Substitutions in a nanobody against UPF0235 protein ENG10_03385

The target, from a Candidatus Bathyarchaeota archaeon: MKNSECAVSIKETKEGTIIKVYVKPKSKRFSIKFENNEIIVHCTEPPIKGRANREIEKKLSKIFKVKTIILSGHSSQHKYILIQGLSFEKVKHVLSNFESKGRTVSS

The starting nanobody: DVQLVESGGGVVQPGGSLRLSCVASGYTSGLGEMGWYRQAPGKEREKVAHIVYDAFPEYADSAKGRFTISRDESKNTVYLQMNSLRPEDTAAYYCRAGNAFTRRDYWGQGTLVTVSS

Co-folded model of the target and the binder:
Amino acid sequence: MKNSECAVSIKETKEGTIIKVYVKPKSKRFSIKFENNEIIVHCTEPPIKGRANREIEKKLSKIFKVKTIILSGHSSQHKYILIQGLSFEKVKHVLSNFESKGRTVSS
Amino acid sequence: DVQLVESGGGVVQPGGSLRLSCVASGYTSGLGEMGWYRQAPGKEREKVAHIVYDAFPEYADSAKGRFTISRDESKNTVYLQMNSLRPEDTAAYYCRAGNAFTRRDYWGQGTLVTVSS
Repeated sequence: MKNSECAVSIKETKEGTIIKVYVKPKSKRFSIKFENNEIIVHCTEPPIKGRANREIEKKLSKIFKVKTIILSGHSSQHKYILIQGLSFEKVKHVLSNFESKGRTVSS
Repeated sequence: DVQLVESGGGVVQPGGSLRLSCVASGYTSGLGEMGWYRQAPGKEREKVAHIVYDAFPEYADSAKGRFTISRDESKNTVYLQMNSLRPEDTAAYYCRAGNAFTRRDYWGQGTLVTVSS
């Protein structure tokens, strides 16, 4: 993940770290990728009746091991998500490791 | 348990500027999204701008390029700088805050903005 992508898409606050994501629903598997200066979240559920949002919060909470909350963009592919209690550096580290693991698994 | 108090409304000529302020008091921990809405007579309330903590400002199309939202978390205050005001910006402007953890919404009483010659 490039530093410019971090600066645009990740911001630390006193309650944790916010990530800006673009969501691609109905994907084959859940994954996180970085392209076009965006954090791309592929989720498997369709974007109906809040199913994609619930999957995103559930999966991200498992990845970061803390509560994650969609703050804004519930009806949009562009979402702002709070990762409770984690620093910018911790969030950046976890995202980088997950991207690498996802690429390895896809083989 | 959260009180929002807006200020800065008034009467201004077209092309003028106003700065709205909204001070949050009470239990302000966890106010993750704050923003401004407006309602003109006979119309539905509409979002003008919002900001997530002190980052990621977002604007309605009607506000882009003319309005700026900012937030000073140390003062529990959100601002709306409104430039190049037009008669169609005339409305009651309301501050909204959402608590990220409890998901409760809070609204201010509103401040009136009138743009007329």

The site lay mostly on target strands, where Ile18, Ile69, Leu71 and Tyr80 offered greasy surface among the polar Lys11, Thr13, Lys20 and Ser72. Loops supplied Glu15, His74 and Ser75. The nanobody, numbered sequentially along its chain, made most of its starting contacts through CDR2.

Every structure and binding effect here came from a prediction, and none was measured. Each mutant was built on the best design so far, called the template, and compared with it.

1. H50F replaced a CDR2 histidine that hydrogen-bonded to target Ser72. Predicted binding was better than that of the starting design, and this mutant became the template. Phe50 lay against target Tyr80, while binder Phe56 and Glu58 reached target Lys20 and binder Ala100 met Leu71. Aromatic packing apparently outweighed the old hydrogen bond and another lost between binder Ser29 and target Glu15.

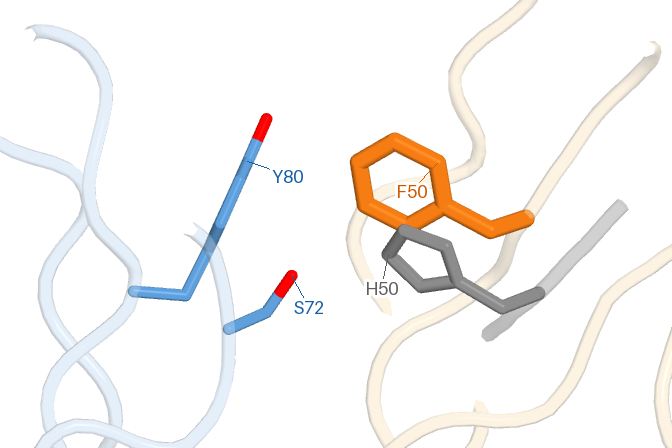
H50F beside target Ser72 and Tyr80, with the old side chain gray, the new one orange and target residues blue. Here and below, any dashes link polar atoms that lie close in one sampled model; the text follows the consensus of the predictions, so the two can differ.

2. G32A added a methyl group to a CDR1 glycine with no steady target contact. The mutant's computed affinity seemed about the same, so the template stayed. Ala32 touched target Leu71, but so small a contact presumably added little.

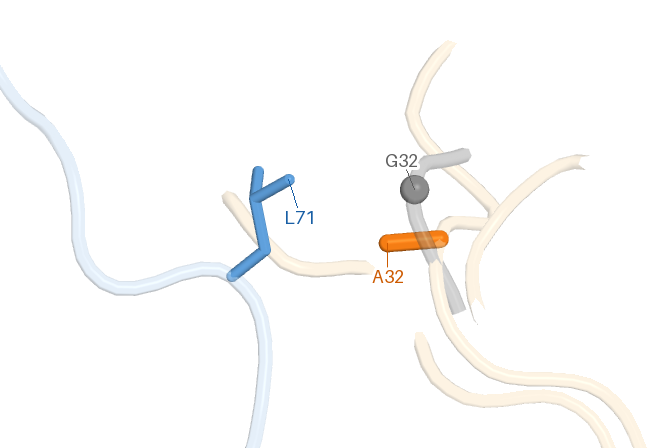
G32A with target Leu71.

3. V52T put a hydroxyl on a CDR2 residue that sat against target Ile18, Leu71 and Tyr80. In the model, it appeared to compromise binding severely. Thr52 hydrogen-bonded to target Ser72 but lost Ile18, and binder Glu33 lost its own bond to Ser72, among other shifts. Threonine is close to valine in shape, so polarity in a greasy spot was the likely problem.

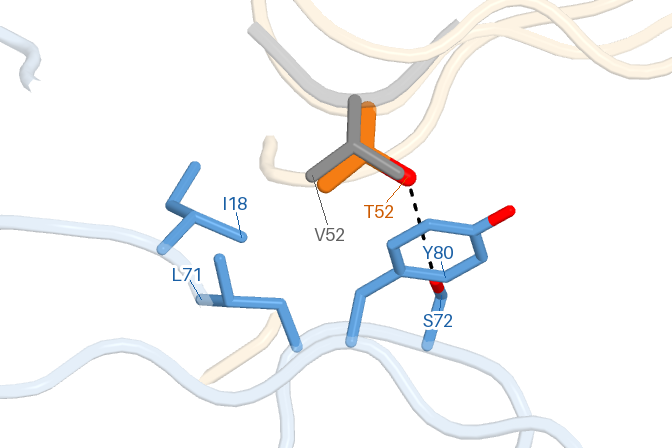
V52T among target Ile18, Leu71, Ser72 and Tyr80.

4. A100I enlarged a CDR3 residue resting on target Leu71. Against the template, the mutant lost on predicted affinity. Ile100 still touched Leu71, and binder Arg103 gained a hydrogen bond to target His74. The contacts did not explain the loss, though crowding was possible.

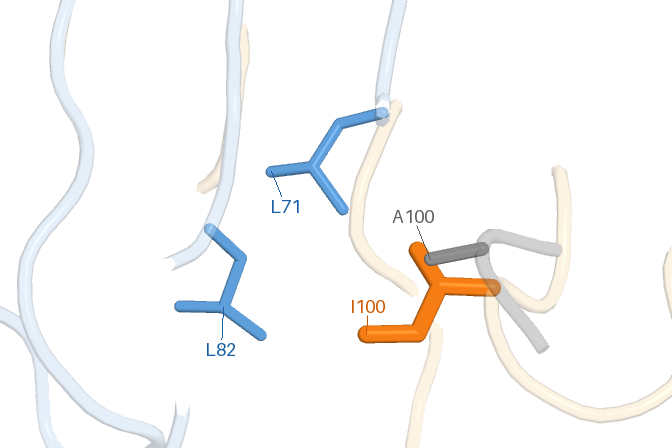
A100I near target Leu71 and Leu82.

5. F56A removed a CDR2 ring that spanned target Ser9, Ile10, Lys11, Ile18, Lys20 and Tyr80. It was expected to lose heavily on binding, and the model could no longer place the nanobody reliably. The ring probably served as an anchor, covering surface that a methyl group could not reach.

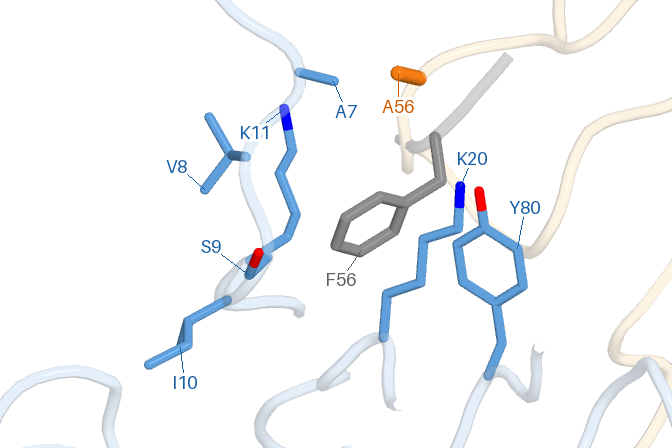
F56A with target Ser9, Ile10, Lys11, Lys20 and Tyr80.

6. F101V shrank a CDR3 residue that leaned on target Ile69. Modelled binding was on par with that of the template, which was kept. Val101 made no lasting contact, suggesting that the Ile69 patch contributed little.

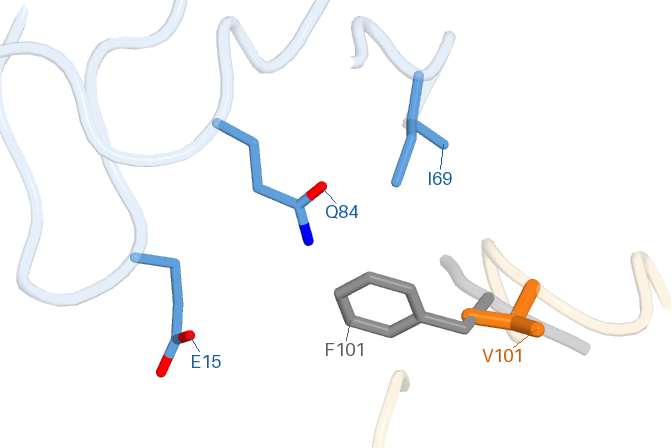
F101V near target Glu15, Ile69 and Gln84.

7. Y53F took the hydroxyl off a CDR2 tyrosine touching target Thr13, Glu15 and Ile18. The predicted affinity came out lower than the template's. Phe53 kept Glu15 and Ile18 and traded Thr13 for Leu71. A wholly nonpolar ring may have been a poor neighbor for the acidic Glu15.

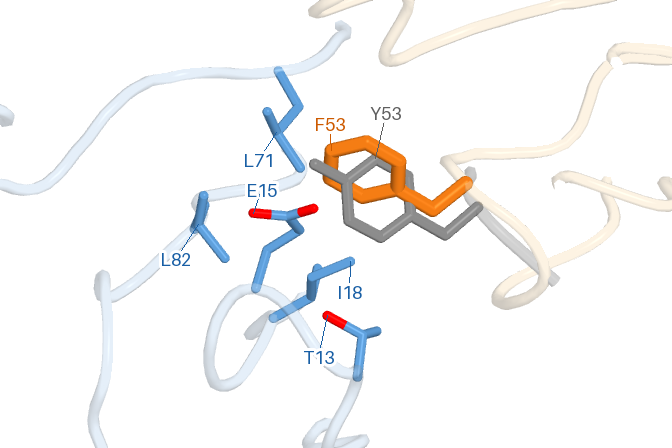
Y53F with target Thr13, Glu15, Ile18 and Leu71.

8. Y53R swapped the same tyrosine for a long, positively charged side chain. This appeared to boost computed binding, and the mutant became the template. Arg53 formed a salt bridge with target Glu15 and packed against Ile18 and Leu71. Binder Val52 also reached Ser72, and in CDR3 the Ala100 backbone and Arg103 hydrogen-bonded to target His74 and Ser75, respectively. The position seemed to suit a greasy stem with a polar tip, ideally one opposite in charge to Glu15.

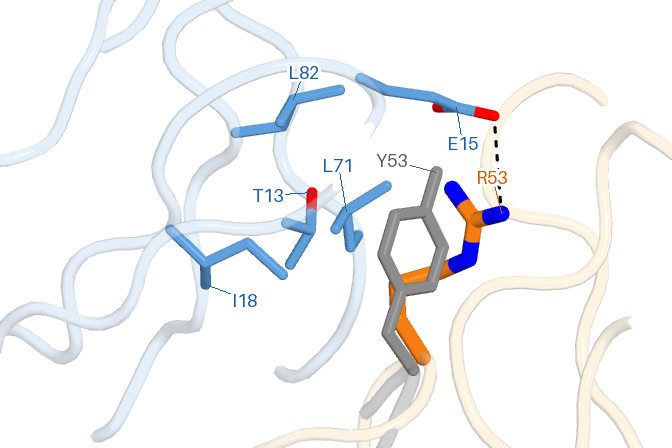
Y53R with target Thr13, Glu15, Ile18 and Leu71.

9. E33D/F50H/D105T shortened the CDR1 glutamate bonded to target Ser72, restored histidine beside target Tyr80, and changed a CDR3 aspartate with no steady contact. The mutant lost to the template on predicted affinity. Asp33 kept the Ser72 bond and Thr105 stayed clear of the target, but His50 only grazed Tyr80. Weaker aromatic packing would fit the first mutant's result, although the three substitutions could not be separated.

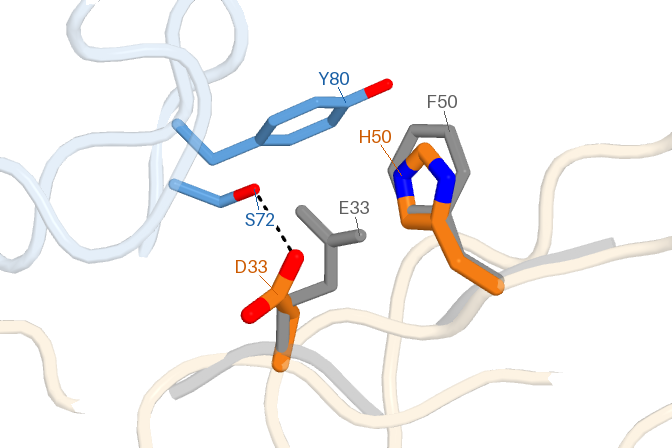
E33D and F50H with target Ser72 and Tyr80.

10. D54H changed a CDR2 aspartate that just brushed target Thr13. The model had it likely losing on binding. His54 held no steady contact, and so minor a difference did not account for the outcome. The aspartate may have helped shape the loop.

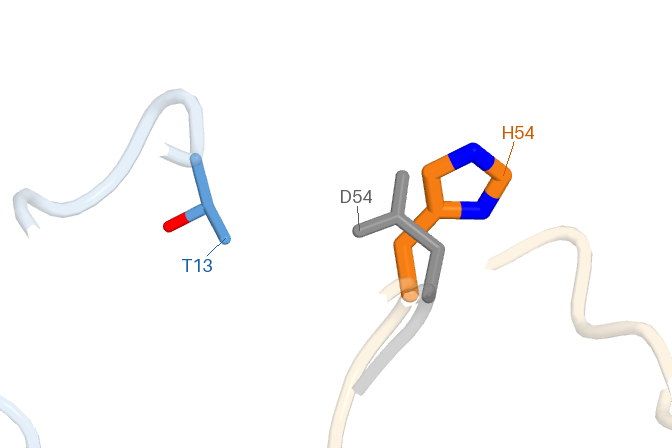
D54H near target Thr13.

11. F50H/D54F/G98N altered the binder's Tyr80 partner, the aspartate near target Thr13, and a CDR3 glycine that had no regular contact. Predicted binding was far worse than that of the template. None of the new residues engaged the target steadily, and binder Phe56 lost target Lys20. Earlier results cast suspicion on positions 50 and 54, but G98N could also have contributed.

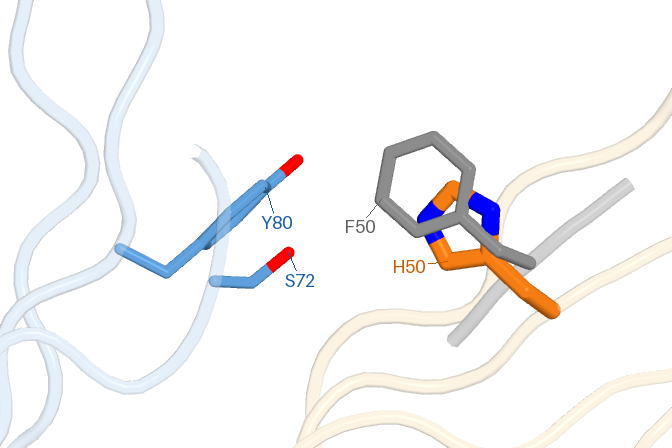
F50H with target Ser72 and Tyr80.

12. F50V/D54E/F56L replaced both CDR2 rings that met target Tyr80 with smaller aliphatic side chains and lengthened the aspartate by Thr13. Computed affinity seemed much lower, and no dependable binding pose emerged. Losing both rings plausibly removed too much packing, though no single substitution could be blamed.

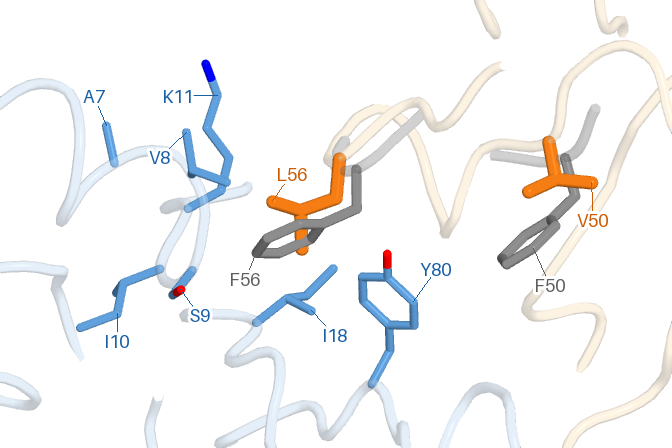
F56L and F50V with target Ser9, Ile10, Lys11, Ile18 and Tyr80.

13. F56L, now alone, put leucine in place of the ring stretching from target Ser9 to Tyr80. It appeared to compromise predicted binding badly. Leu56 held on to target Lys11, Ile18 and Tyr80 but let go of Ser9, Ile10 and Lys20. As with alanine, being hydrophobic was apparently not enough without the breadth of the ring.

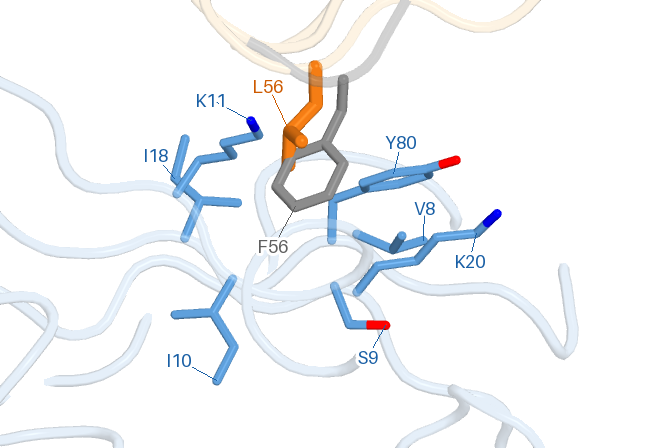
F56L with target Ser9, Ile10, Lys11, Ile18, Lys20 and Tyr80.

14. G32A/P57A/D105T changed the CDR1 glycine, which by now skimmed target Leu71, along with a CDR2 proline and a CDR3 aspartate that lacked steady contacts. The mutant won on predicted affinity and became the template. Ala32 settled against Leu71, while Ala57 and Thr105 stayed off the target. That contact may have helped, but G32A alone had been neutral on an earlier template. Effects on loop shape or charge were also possible, so the credit belonged to the set.

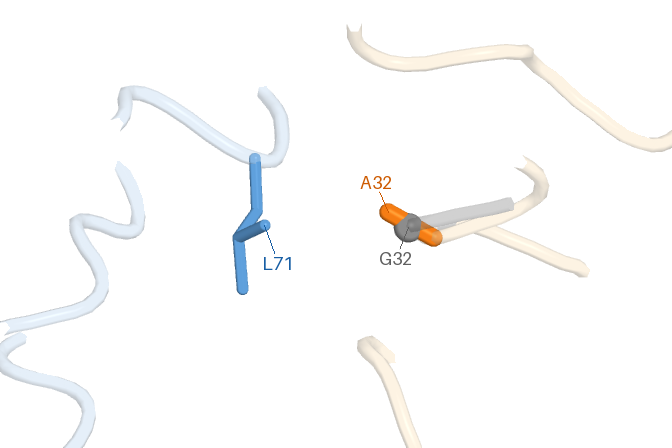
G32A with target Leu71.

15. A32V enlarged the CDR1 alanine lying against target Leu71. Against the template, it was predicted to lose on binding by a wide margin. Val32 still touched Leu71, but binder Val52 no longer did. The branched side chain probably crowded its neighbor in a space that had accepted glycine or alanine.

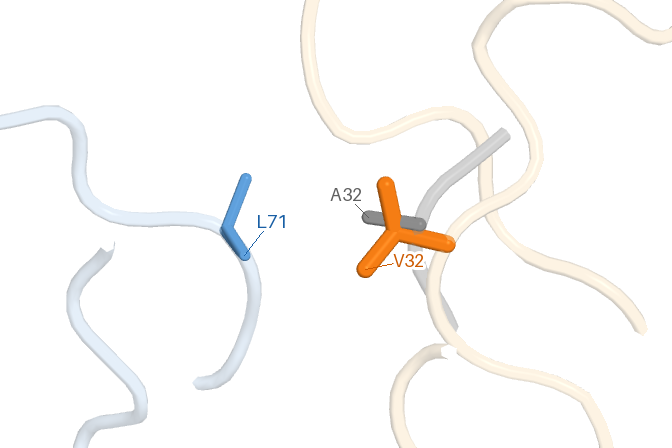
A32V with target Leu71.

16. E33R/A55D/F56L reversed the charge of the binder's Ser72 partner, made an acid of a CDR2 alanine lightly touching target Lys11, Thr13 and Ile18, and again replaced the broadly packed Phe56. Modelled binding was far worse than the template's, with no trustworthy pose. F56L had been very costly alone, so this mutant said little about the other two substitutions.

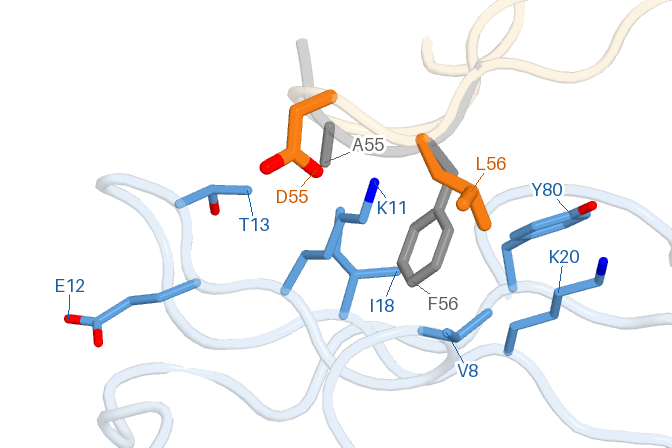
F56L and A55D, laid onto the earlier design's pose, with target Lys11, Thr13, Ile18, Lys20 and Tyr80.

17. V52M lengthened the CDR2 valine nestled against target Leu71, Ser72 and Tyr80. The mutant's predicted affinity was much lower. Met52 kept Ser72 and Tyr80 but lost Leu71. Taken with the threonine result, this suggested a spot that needed both compactness and a nonpolar surface.

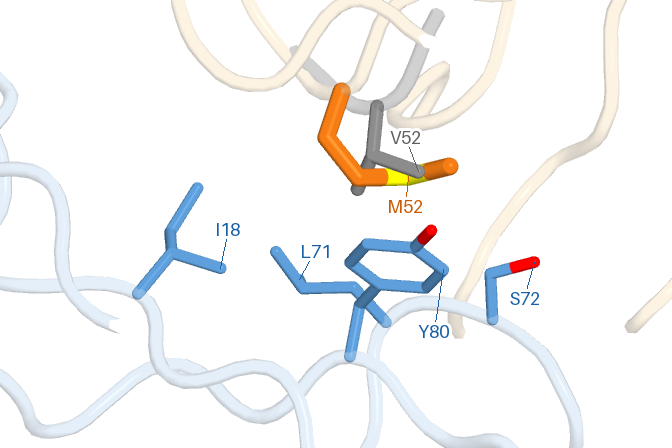
V52M among target Ile18, Leu71, Ser72 and Tyr80.

The best design overall was mutant 14, which carried G32A/H50F/Y53R/P57A/D105T relative to the start. It had a confidently modelled interface and was predicted to bind far better than the starting nanobody.

Its sequence: DVQLVESGGGVVQPGGSLRLSCVASGYTSGLAEMGWYRQAPGKEREKVAFIVRDAFAEYADSAKGRFTISRDESKNTVYLQMNSLRPEDTAAYYCRAGNAFTRRTYWGQGTLVTVSS

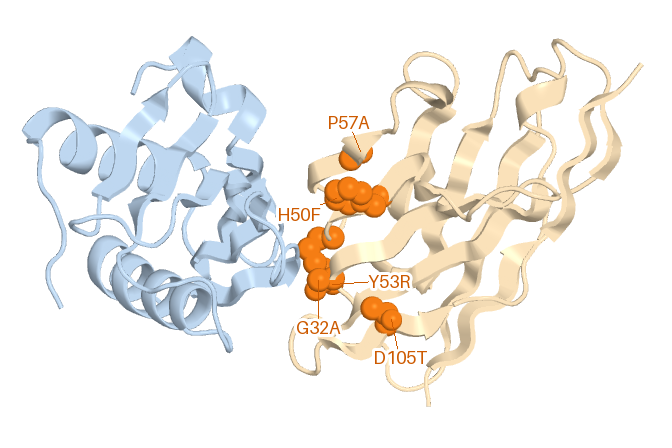
The final complex, with the target pale blue, the binder pale orange and side chains that differ from the start as orange spheres.

For this target, the predictions favored an interface carried by CDR2. On the binder, that meant a broad aromatic ring at 56 across the target's Ser9 to Lys11, Ile18, Lys20 and Tyr80, a phenylalanine at 50 against Tyr80, and a compact, nonpolar valine at 52 against Leu71. Arginine did best at 53, pairing with target Glu15 while covering Ile18 and Leu71. Small residues suited binder positions 32 and 100, both beside Leu71. Binder Glu33, Glu58 and Arg103 supplied polar contacts to target Ser72, Lys20 and Ser75, respectively, though none was tested alone.

The predictions argued against shrinking Phe56, putting a polar or longer side chain at 52, adding bulk at 32 or 100, and leaving a bare ring at 53. They also favored keeping Asp54, despite its slight contact, whereas Phe101 could give way to valine with little change.